# Nanobody edits against a Bacteroidota PepSY-like protein

The site on this beta-lactamase-inhibitor-like PepSY-like domain-containing protein from Bacteroidota posed a mixed chemical problem. Its strands displayed aromatic and aliphatic side chains beside charged residues and polar loops, so a binder had to cover greasy surface without stranding polar groups. All structures and binding outcomes here were computed, not measured.

Target sequence: MAAILISGACTRANGQNRTKEAPEKVAIYLRSIEIKKEKHLLMFDSNGNFATDSLKTIIRAGGSVFWELDPSSGIKKIERIYPSRARKIFTEDAKKQVFGKGFKLKVPDNIPENTEEEYIIEYIDQDNLNVKIDPYIRIED

Starting nanobody: DVQLVESGGGLVQPGGSLRLSCAASESLADIINVAWYRQGPGEQRELVAVINNQEDTFYADSVKGRFTISRDNAKNMVYLLMSNLRPEDTAVYYCNRIGYYPWGQGTQVTVSS

Co-folded model of the target and the binder:
């Protein structure tokens, strides 16, 4: 019983903070991990949400989103963070911060509630592979 | 500023159990993500387990099924219950907020016969 349930639960991580009001600032921490010999991006945000590869991050219109590498993340650098198809929330690519390895996006003030946008994190892992992952941002009030 | 201080490390035989404690100096309820990390001899620091303010948890594959993270906001404590310990679990264990610097002193766990 326990061994099968534990094994079956290891493929993807997912935690959601469903009762919180949307924050004005959110940080997203990135870490490369291996699950059953496959590399995945583990993502935690400062609002308590986490997932492998497909994190949905909640932010208020006009807020700021930050991406940071977790200590000893297994990621050499973030190359680019940019919109997948539409530019509803990402009116421009996220900007690399002056100090450190992080990126920042300022969300426009006039984005309708419940707007959701897929975006791309492109990064170089410890094996020098270029990896792209498509998580989401959602506007809530 | 809230400080997180680790304790409860020690010497234990393989197959044994140990509970680590992480004491917050003030309100733990204001800290959303708390994690245990560890650093073995000659190794980089690795993530062991995370717990959020909804008590959702994440575990590294190397410890899943053997370790349990928990939090008690009323007592300002986070715990790591380690069971079925192996020599490869030997490390300094650190409790910290996700993404926060600086690190504490850690607590040494040594698994040896």
């Amino acid at each position: 019983m326990a061994a099968i349930l534990i094994s079956g639960a290891c493929t993807r991580a997912n935690g959601q903070n469903r009762t919180k009001e949307a924050p004005e600032k959110v940080a997203i921490y990135l870490r490369s991990i291996e699950i059953k010999k496959e590399k995945h991006l583990l993502m935690f945000d400062s609002n308590g949400n986490f997932a492998t590869d497909s994190l949905k991050t909640i932010i208020r219109a006009g807020g700021s989103v930050f991406w940071e590498l977790d200590p000893s993340s297994g990621i050499k650098k973030i190359e680019r963070i940019y919109p997948s198809r539409a530019r509803k929330i990402f009116t421009e690519d996220a900007k690399k911060q002056v100090f450190g390895k992080g990126f920042k996006l300022k969300v426009p003030d006039n984005i309708p509630e419940n707007t959701e946008e897929e975006y791309i994190i492109e990064y170089i892992d410890q094996d020098n592979l270029n990896v792209k992952i498509d998580p989401y941002i959602r506007i809530e009030d | 500023d809230v400080q997180l201080v680790e304790s409860g490390g020690g010497l234990v035989q393989p197959g044994g159990s140990l509970r680590l404690s992480c004491a917050a100096s003030e309100s733990l309820a204001d800290i959303i993500n708390v994690a245990w990390y560890r650093q073995g001899p000659g190794e980089q620091r690795e993530l062991v387990a995370v717990i959020n303010n909804q008590e959702d948890t994440f575990y590294a594959d190397s410890v899943k099924g053997r370790f349990t993270i928990s939090r008690d906001n009323a007592k300002n404590m986070v715990y790591l219950l380690m069971s079925n310990l192996r020599p490869e679990d030997t490390a300094v264990y650190y409790c910290n907020r996700i993404g926060y610097y600086p690190w504490g002193q850690g607590t040494q766990v040594t698994v040896s016969s």

Numbering ran sequentially along each chain, not by an antibody scheme. Initially, the binder's CDR2 lay across target Phe44 and Phe50, CDR1 sat by target Asp45 and Asn47, and CDR3 reached target Tyr29 and Pro71. The framework also took part, through binder Tyr37, Leu47 and Trp103.

1. The first variant put serine in place of Gln54 and tyrosine in place of Phe58, both in CDR2. The glutamine had touched target Asn17, and the phenylalanine target Ala13, Ile33, Leu42, Phe44 and Phe50. This variant was predicted to perform better than the start, and both edits were kept. Ser54 hydrogen-bonded to target Asn17 and Arg18, while Tyr58 retained the ring's contacts except Ile33. Binder Asn52 gained a bond to the target Gln16 backbone, and binder Asp56 a salt bridge with target Arg18. This polar network plausibly helped, though the edits were not separated.

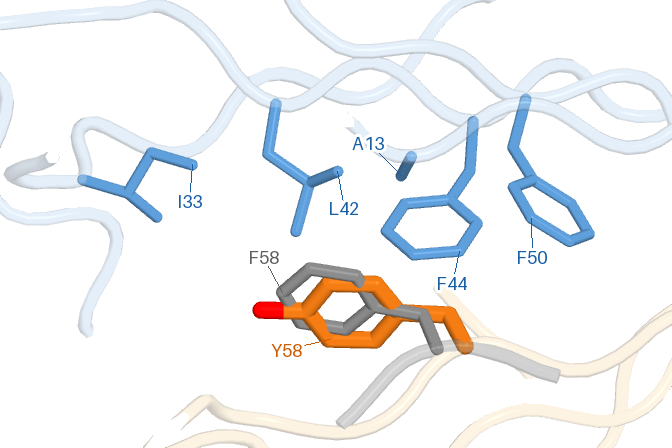
Tyrosine (orange) in place of binder Phe58 (gray), with target Ala13, Ile33, Leu42, Phe44 and Phe50 (blue). Throughout, dashed lines are the polar contacts of just the one model drawn; only those that persist from model to model count as bonds in the text.

2. Next came serine in place of Asn52, a CDR2 residue that lay against target Gly48 and hydrogen-bonded to the backbones of target Gln16 and Gly48. Set against the best design so far, its modelled binding was far inferior. The complex could not be placed reliably, so the new contacts were unknown. Serine was probably too short to replace the amide's backbone bonding.

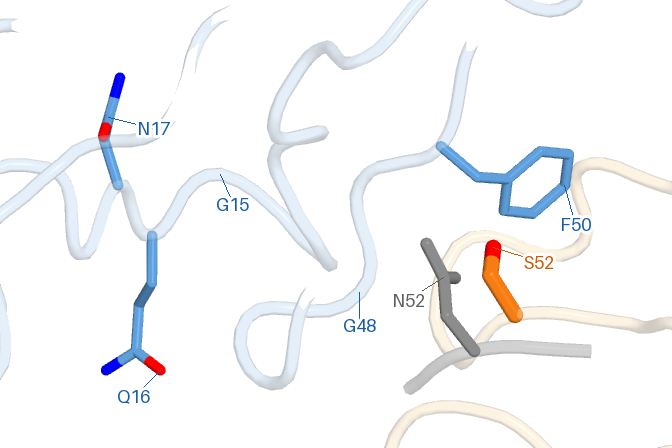
Serine in place of binder Asn52, with target Gln16, Gly48 and Phe50.

3. Leucine in place of Asn53 changed a CDR2 residue that only grazed target Asn17. Predicted binding went down. The leucine made glancing contact with target Asn17 and Lys20, which did little to explain the loss. It may have left a greasy group exposed in polar surroundings.

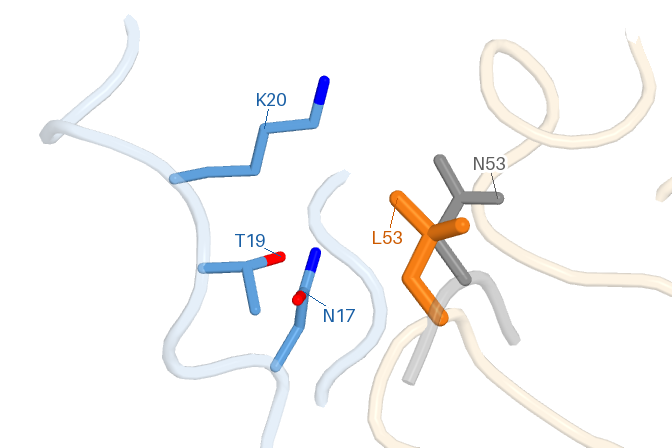
Leucine in place of binder Asn53, with target Asn17, Thr19 and Lys20.

4. In CDR1, phenylalanine went in place of Asn33, which had hydrogen-bonded to the backbone of target Asp45. Computed association was favored over the best design so far, and the edit was carried forward. The ring settled against target Phe44, Gly48, Asn49 and Phe50. Covering this aromatic patch apparently outweighed losing the original bond, along with those from binder Asn52 and Ser54 to the backbones of target Gln16 and Arg18.

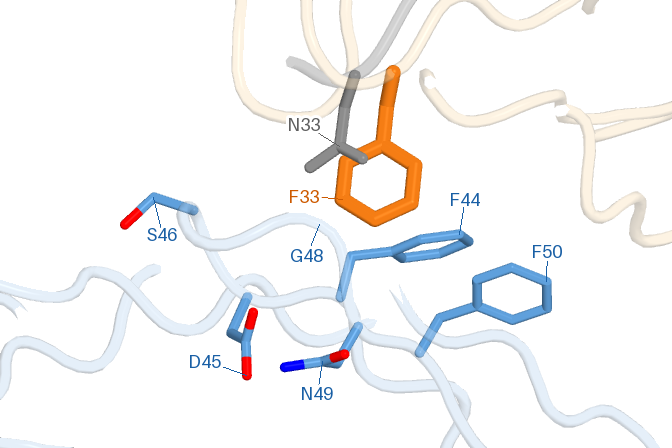
Phenylalanine in place of binder Asn33, with target Phe44, Asp45, Gly48, Asn49 and Phe50.

5. Tryptophan in place of Ile98 enlarged a CDR3 side chain resting on target Tyr29 and Phe44. The variant was predicted to perform far worse than the best design so far. The indole kept both partners and reached target Arg31 and Asp70, but binder Phe33 lost target Asn49, binder Leu47 lost target Phe44, and the binder Gly99 backbone lost its bond to Asp70. The bulk likely displaced its neighbors.

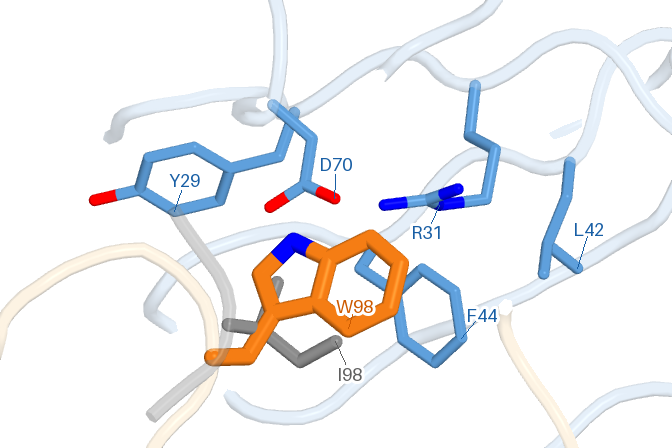
Tryptophan in place of binder Ile98, with target Tyr29, Arg31, Phe44 and Asp70.

6. Phenylalanine in place of Ile98 came with arginine in place of Tyr100, both in CDR3. The isoleucine had contacted target Tyr29 and Phe44, while the tyrosine skimmed target Pro71. Modelled binding proved far inferior. Phe98 kept the same partners and Arg100 hydrogen-bonded to Tyr29, yet binder Phe33, Tyr37 and Leu47 lost their respective interactions with target Asn49, Asp70 and Phe44. The resemblance to the tryptophan variant suggested crowding at position 98, although the arginine could have contributed.

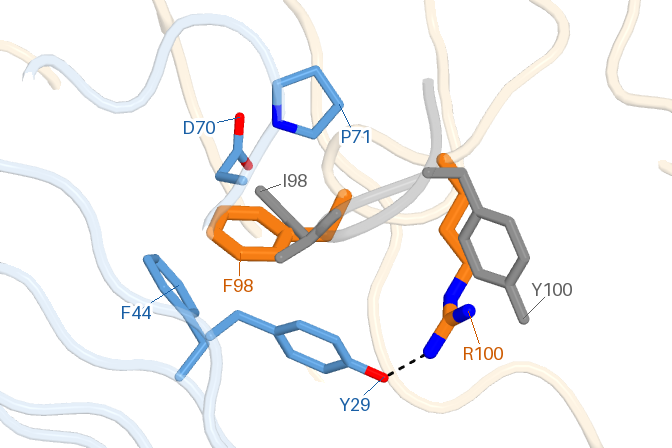
Phenylalanine and arginine in place of binder Ile98 and Tyr100, with target Tyr29, Phe44, Asp70 and Pro71.

7. This variant combined tyrosine in place of Ser54 with valine in place of Tyr100. The binder's serine by now only brushed target Gln16, Asn17 and Arg18, as its tyrosine did target Pro71. Predicted binding fell sharply. Tyr54 lay loosely near target Thr19 and Asn47, and Val100 stayed marginal. Binder Phe33 and Leu47 again lost target Asn49 and Phe44, suggesting a shifted fit that could not be assigned to either edit.

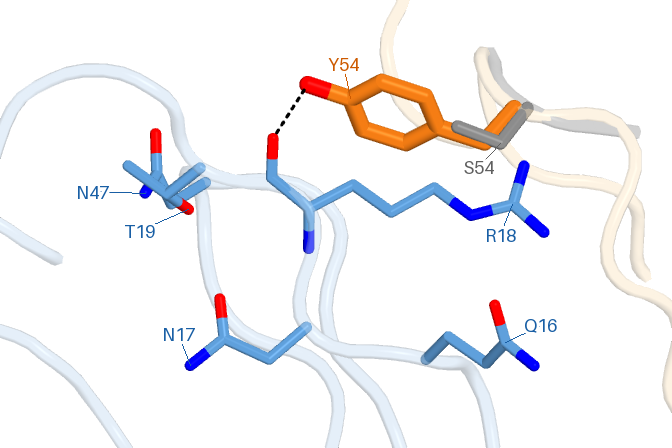
Tyrosine in place of binder Ser54, with target Gln16, Asn17, Arg18, Thr19 and Asn47.

8. Leucine in place of Val50 lengthened a CDR2 side chain seated on target Phe44. Computed association was strongly disfavored relative to the best design so far. The leucine met target Phe50 instead, binder Leu47 came off Phe44, and binder Gly99 lost its backbone bond to target Asp70. There seemed to be little spare room here.

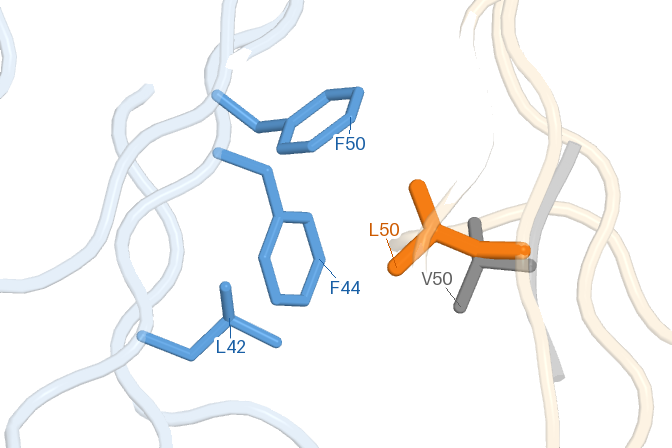
Leucine in place of binder Val50, with target Leu42, Phe44 and Phe50.

9. Proline in place of Val34 altered a CDR1 residue with no persistent target contact. The variant was predicted to perform better and became the best design so far. The proline made no steady contact either, and the only gain was a bond from binder Ser54 to the target Gln16 backbone. Contacts hardly explained the result, but proline restricts the backbone and may have helped position neighboring Phe33.

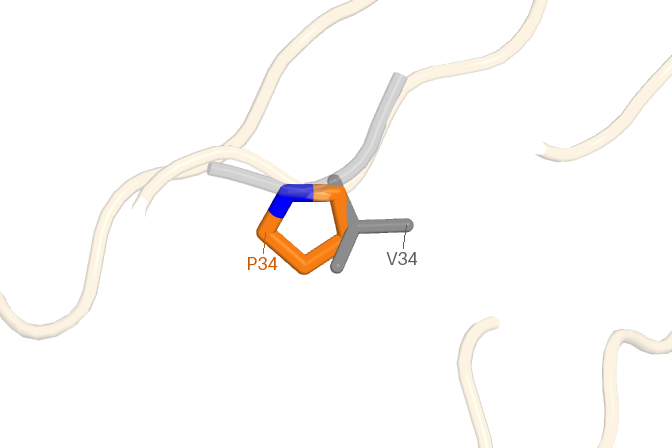
Proline in place of binder Val34, with no target residue near enough to draw.

10. Glutamate in place of Tyr58 was paired with arginine in place of Gly99. The binder's tyrosine had covered target Ala13, Leu42 and Phe50, and its glycine backbone had bonded to target Asp70. Modelled binding was far inferior to the best design so far, and no trustworthy arrangement emerged. A charge on the hydrophobic patch or bulk at the glycine could each have been responsible.

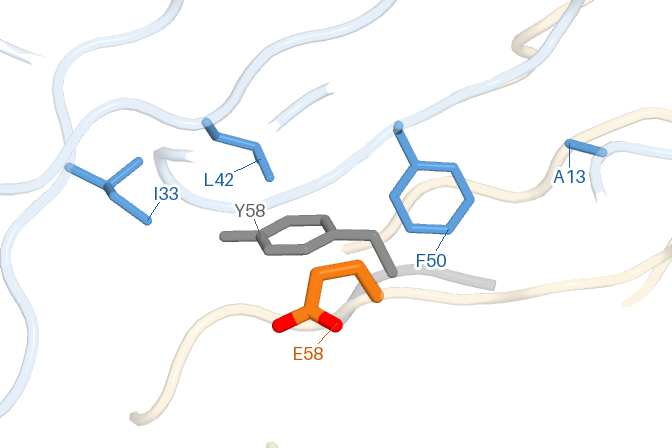
Glutamate in place of binder Tyr58, with target Ala13, Ile33, Leu42 and Phe50.

11. Glutamine in place of Thr57 changed a CDR2 residue at the fringe of target Phe50. Predicted binding was flat, and threonine stayed. The glutamine touched Phe50 just as lightly, so neither side chain appeared to contribute much.

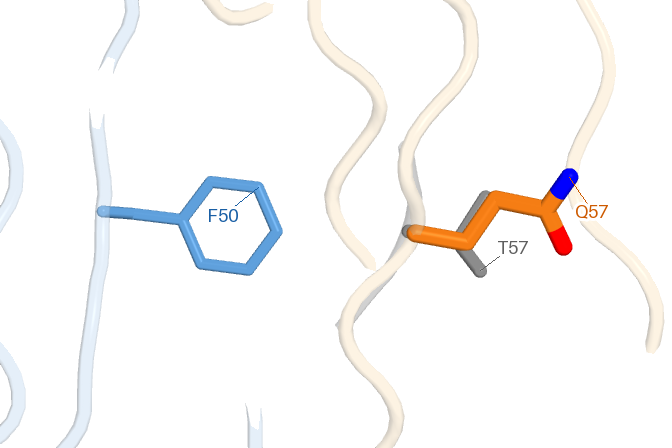
Glutamine in place of binder Thr57, with target Phe50.

12. The binder next carried threonine in place of Val50, which had contacted target Phe44, and asparagine in place of Gly99, whose backbone had bonded to target Asp70. Computed association was disfavored. Thr50 kept Phe44, while Asn99 traded the Asp70 bond for contact with target Tyr29 and a bond to target Glu68. Binder Tyr37 and Tyr101 lost bonds to Asp70 and the target Leu69 backbone. That disruption offered one explanation, and a hydroxyl beside Phe44 another.

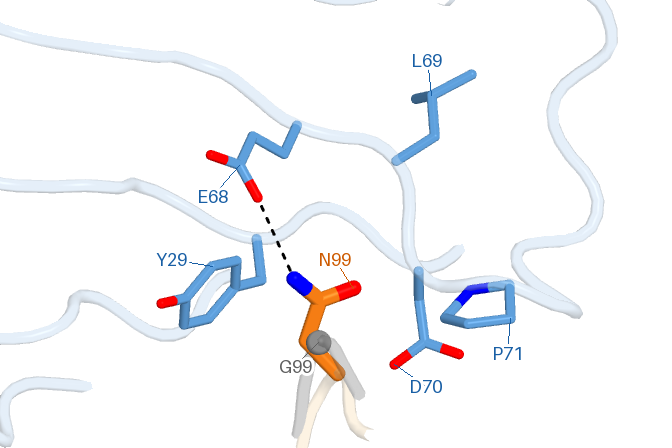
Asparagine in place of binder Gly99, with target Tyr29, Glu68, Leu69 and Asp70.

13. Phenylalanine in place of Tyr58 restored the binder's original ring where tyrosine had touched target Ala13, Leu42 and Phe50. The variant was predicted to perform on par with the best design so far, and tyrosine remained. Phe58 exchanged Ala13 for target Ile33, and binder Asp61 gained a bond to the target Lys36 backbone. The hydroxyl looked dispensable, hinting that Ser54 drove the first variant's gain, although the background had since changed.

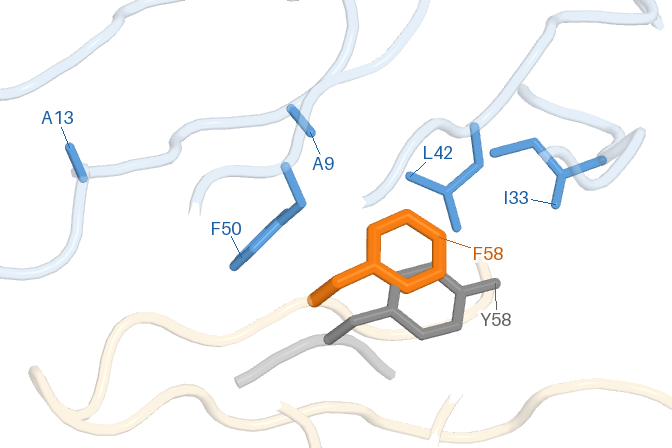
Phenylalanine in place of binder Tyr58, with target Ala13, Ile33, Leu42 and Phe50.

14. Valine in place of Asp56 removed a CDR2 carboxylate that lay against target Gly15 and Phe50 and bonded to the target Gln16 backbone. Modelled binding was indistinguishable from the best design so far, which stood. Valine preserved the packing, but neither it nor binder Ser54 bonded to Gln16. Those bonds may have been worth little more than the bonds to water they replaced.

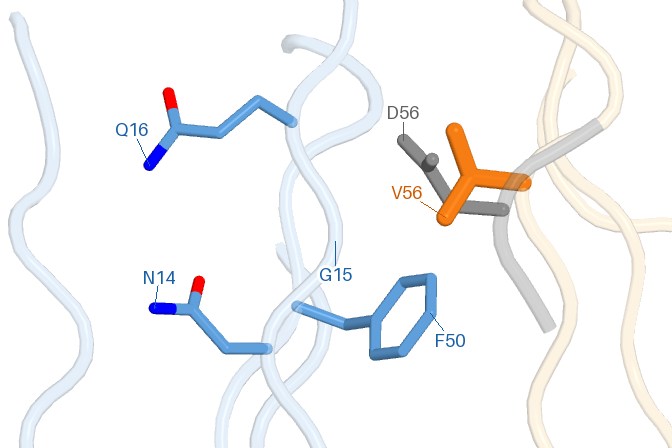
Valine in place of binder Asp56, with target Gly15, Gln16 and Phe50.

15. Serine in place of Asp56 put a small hydroxyl group at the same binder position, beside target Gly15, Gln16 and Phe50. Predicted binding stayed level, and the edit was not kept. Serine held Gly15 and Phe50, while bonding to the Gln16 backbone passed from binder positions 54 and 56 to Asn52. This loop apparently accepted alternative partners.

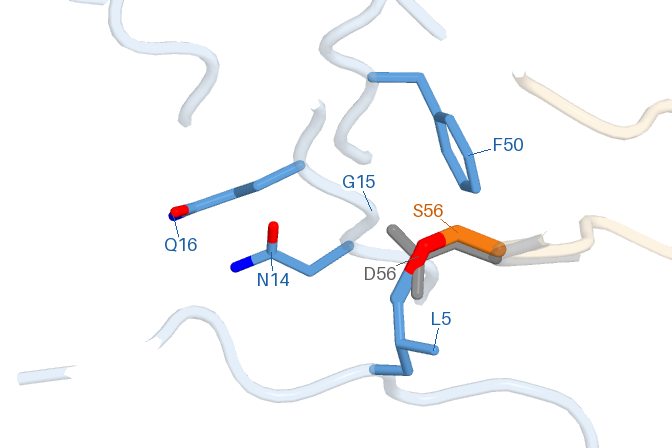
Serine in place of binder Asp56, with target Asn14, Gly15, Gln16 and Phe50.

16. Tyrosine in place of Phe33 added a hydroxyl to the CDR1 ring lying on target Phe44, Gly48, Asn49 and Phe50. Computed association was on par with the best design so far, so phenylalanine stayed. Tyr33 kept both aromatic partners and hydrogen-bonded to the backbones of target Asp45, Gly48 and Asn49. The ring probably supplied the benefit, with the new bonds merely repaying the cost of desolvating the hydroxyl.

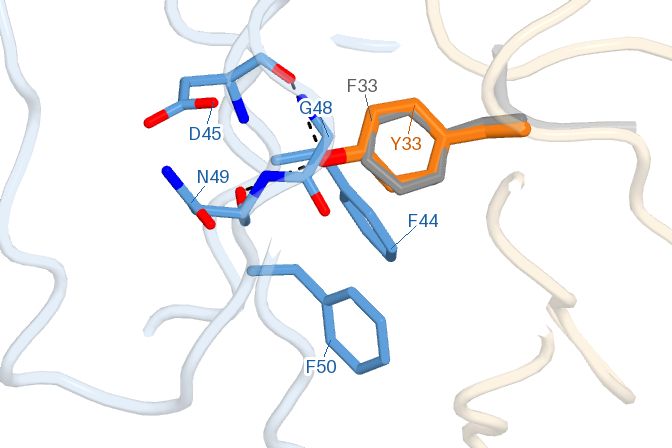
Tyrosine in place of binder Phe33, with target Phe44, Asp45, Gly48, Asn49 and Phe50.

17. Glutamate in place of Asp56 lengthened the binder's acidic side chain facing target Gly15, Gln16 and Phe50. The variant was predicted to perform about as well as the best design so far and was not adopted. Glu56 retained only Phe50, binder Ser54 lost its Gln16 bond, and binder Tyr37 gained packing against target Asp70. Exact reach seemed unimportant here.

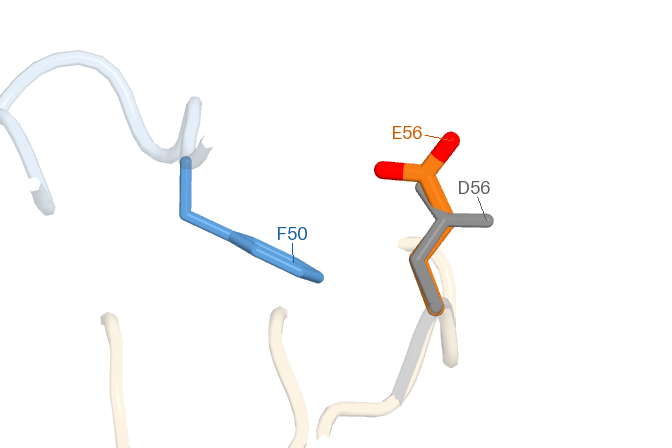
Glutamate in place of binder Asp56, with target Phe50 and the old binder laid onto the new pose.

18. Asparagine in place of Asp56 kept the shape but removed the charge of the binder residue contacting target Gly15, Gln16 and Phe50. Modelled binding was again indistinguishable, and aspartate stayed. Asn56 reproduced the packing and the backbone bond, though binder Ser54 lost its own bond to Gln16. The negative charge appeared unnecessary.

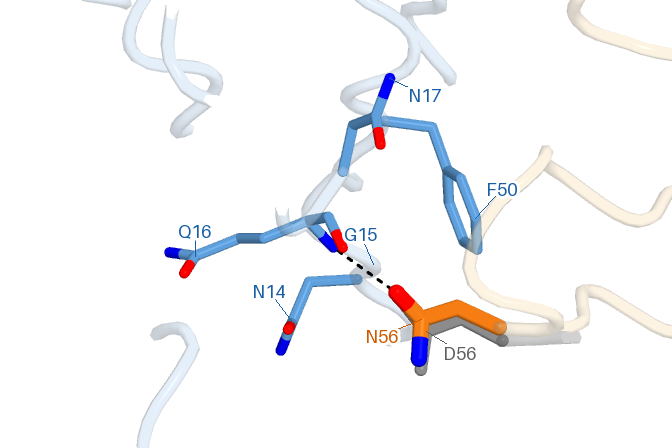
Asparagine in place of binder Asp56, with target Gly15, Gln16, Asn17 and Phe50.

The best design overall was variant 9, carrying phenylalanine in place of Asn33, proline in place of Val34, serine in place of Gln54 and tyrosine in place of Phe58. Its predicted binding was far better than the start's, and its interface was modelled with confidence.

Final nanobody: DVQLVESGGGLVQPGGSLRLSCAASESLADIIFPAWYRQGPGEQRELVAVINNSEDTYYADSVKGRFTISRDNAKNMVYLLMSNLRPEDTAVYYCNRIGYYPWGQGTQVTVSS

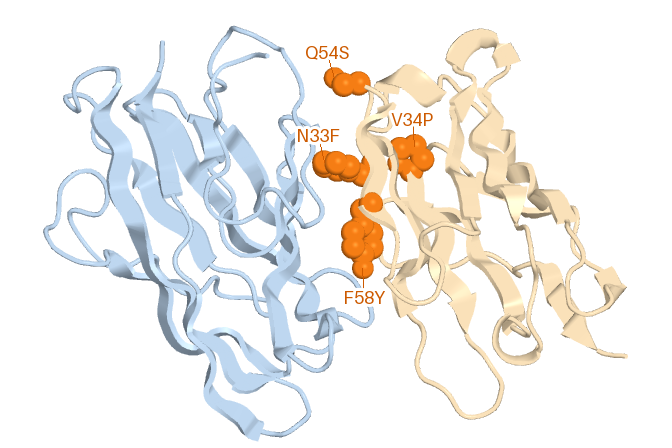
The final complex, with the target pale blue, the binder pale orange and the side chains that differ from the start as orange spheres.

The predictions favored a closely fitted hydrophobic cover over target Phe44 and Phe50 and their neighbors. On the binder, that meant phenylalanine or tyrosine at positions 33 and 58, compact branched side chains at Val50 and Ile98, and framework Leu47 remaining against target Phe44. Proline at binder position 34 helped, presumably indirectly.

Around that core, the predictions favored binder Asn52 bonding to the target Gly48 backbone, and binder Tyr37 and the Gly99 backbone bonding to target Asp70, with binder Tyr101 and Trp103 against target Pro71. Small residues seemed preferable at binder positions 54 and 99, though both were changed only in pairs. Position 56 accepted every replacement tried, and position 57 accepted glutamine.

The predictions argued against extra bulk at binder positions 50 and 98, serine at 52, leucine at 53 and, less certainly, charge at 58 or 99. New contacts did not pay when they came at the expense of the fit around target Phe44 and Asp70.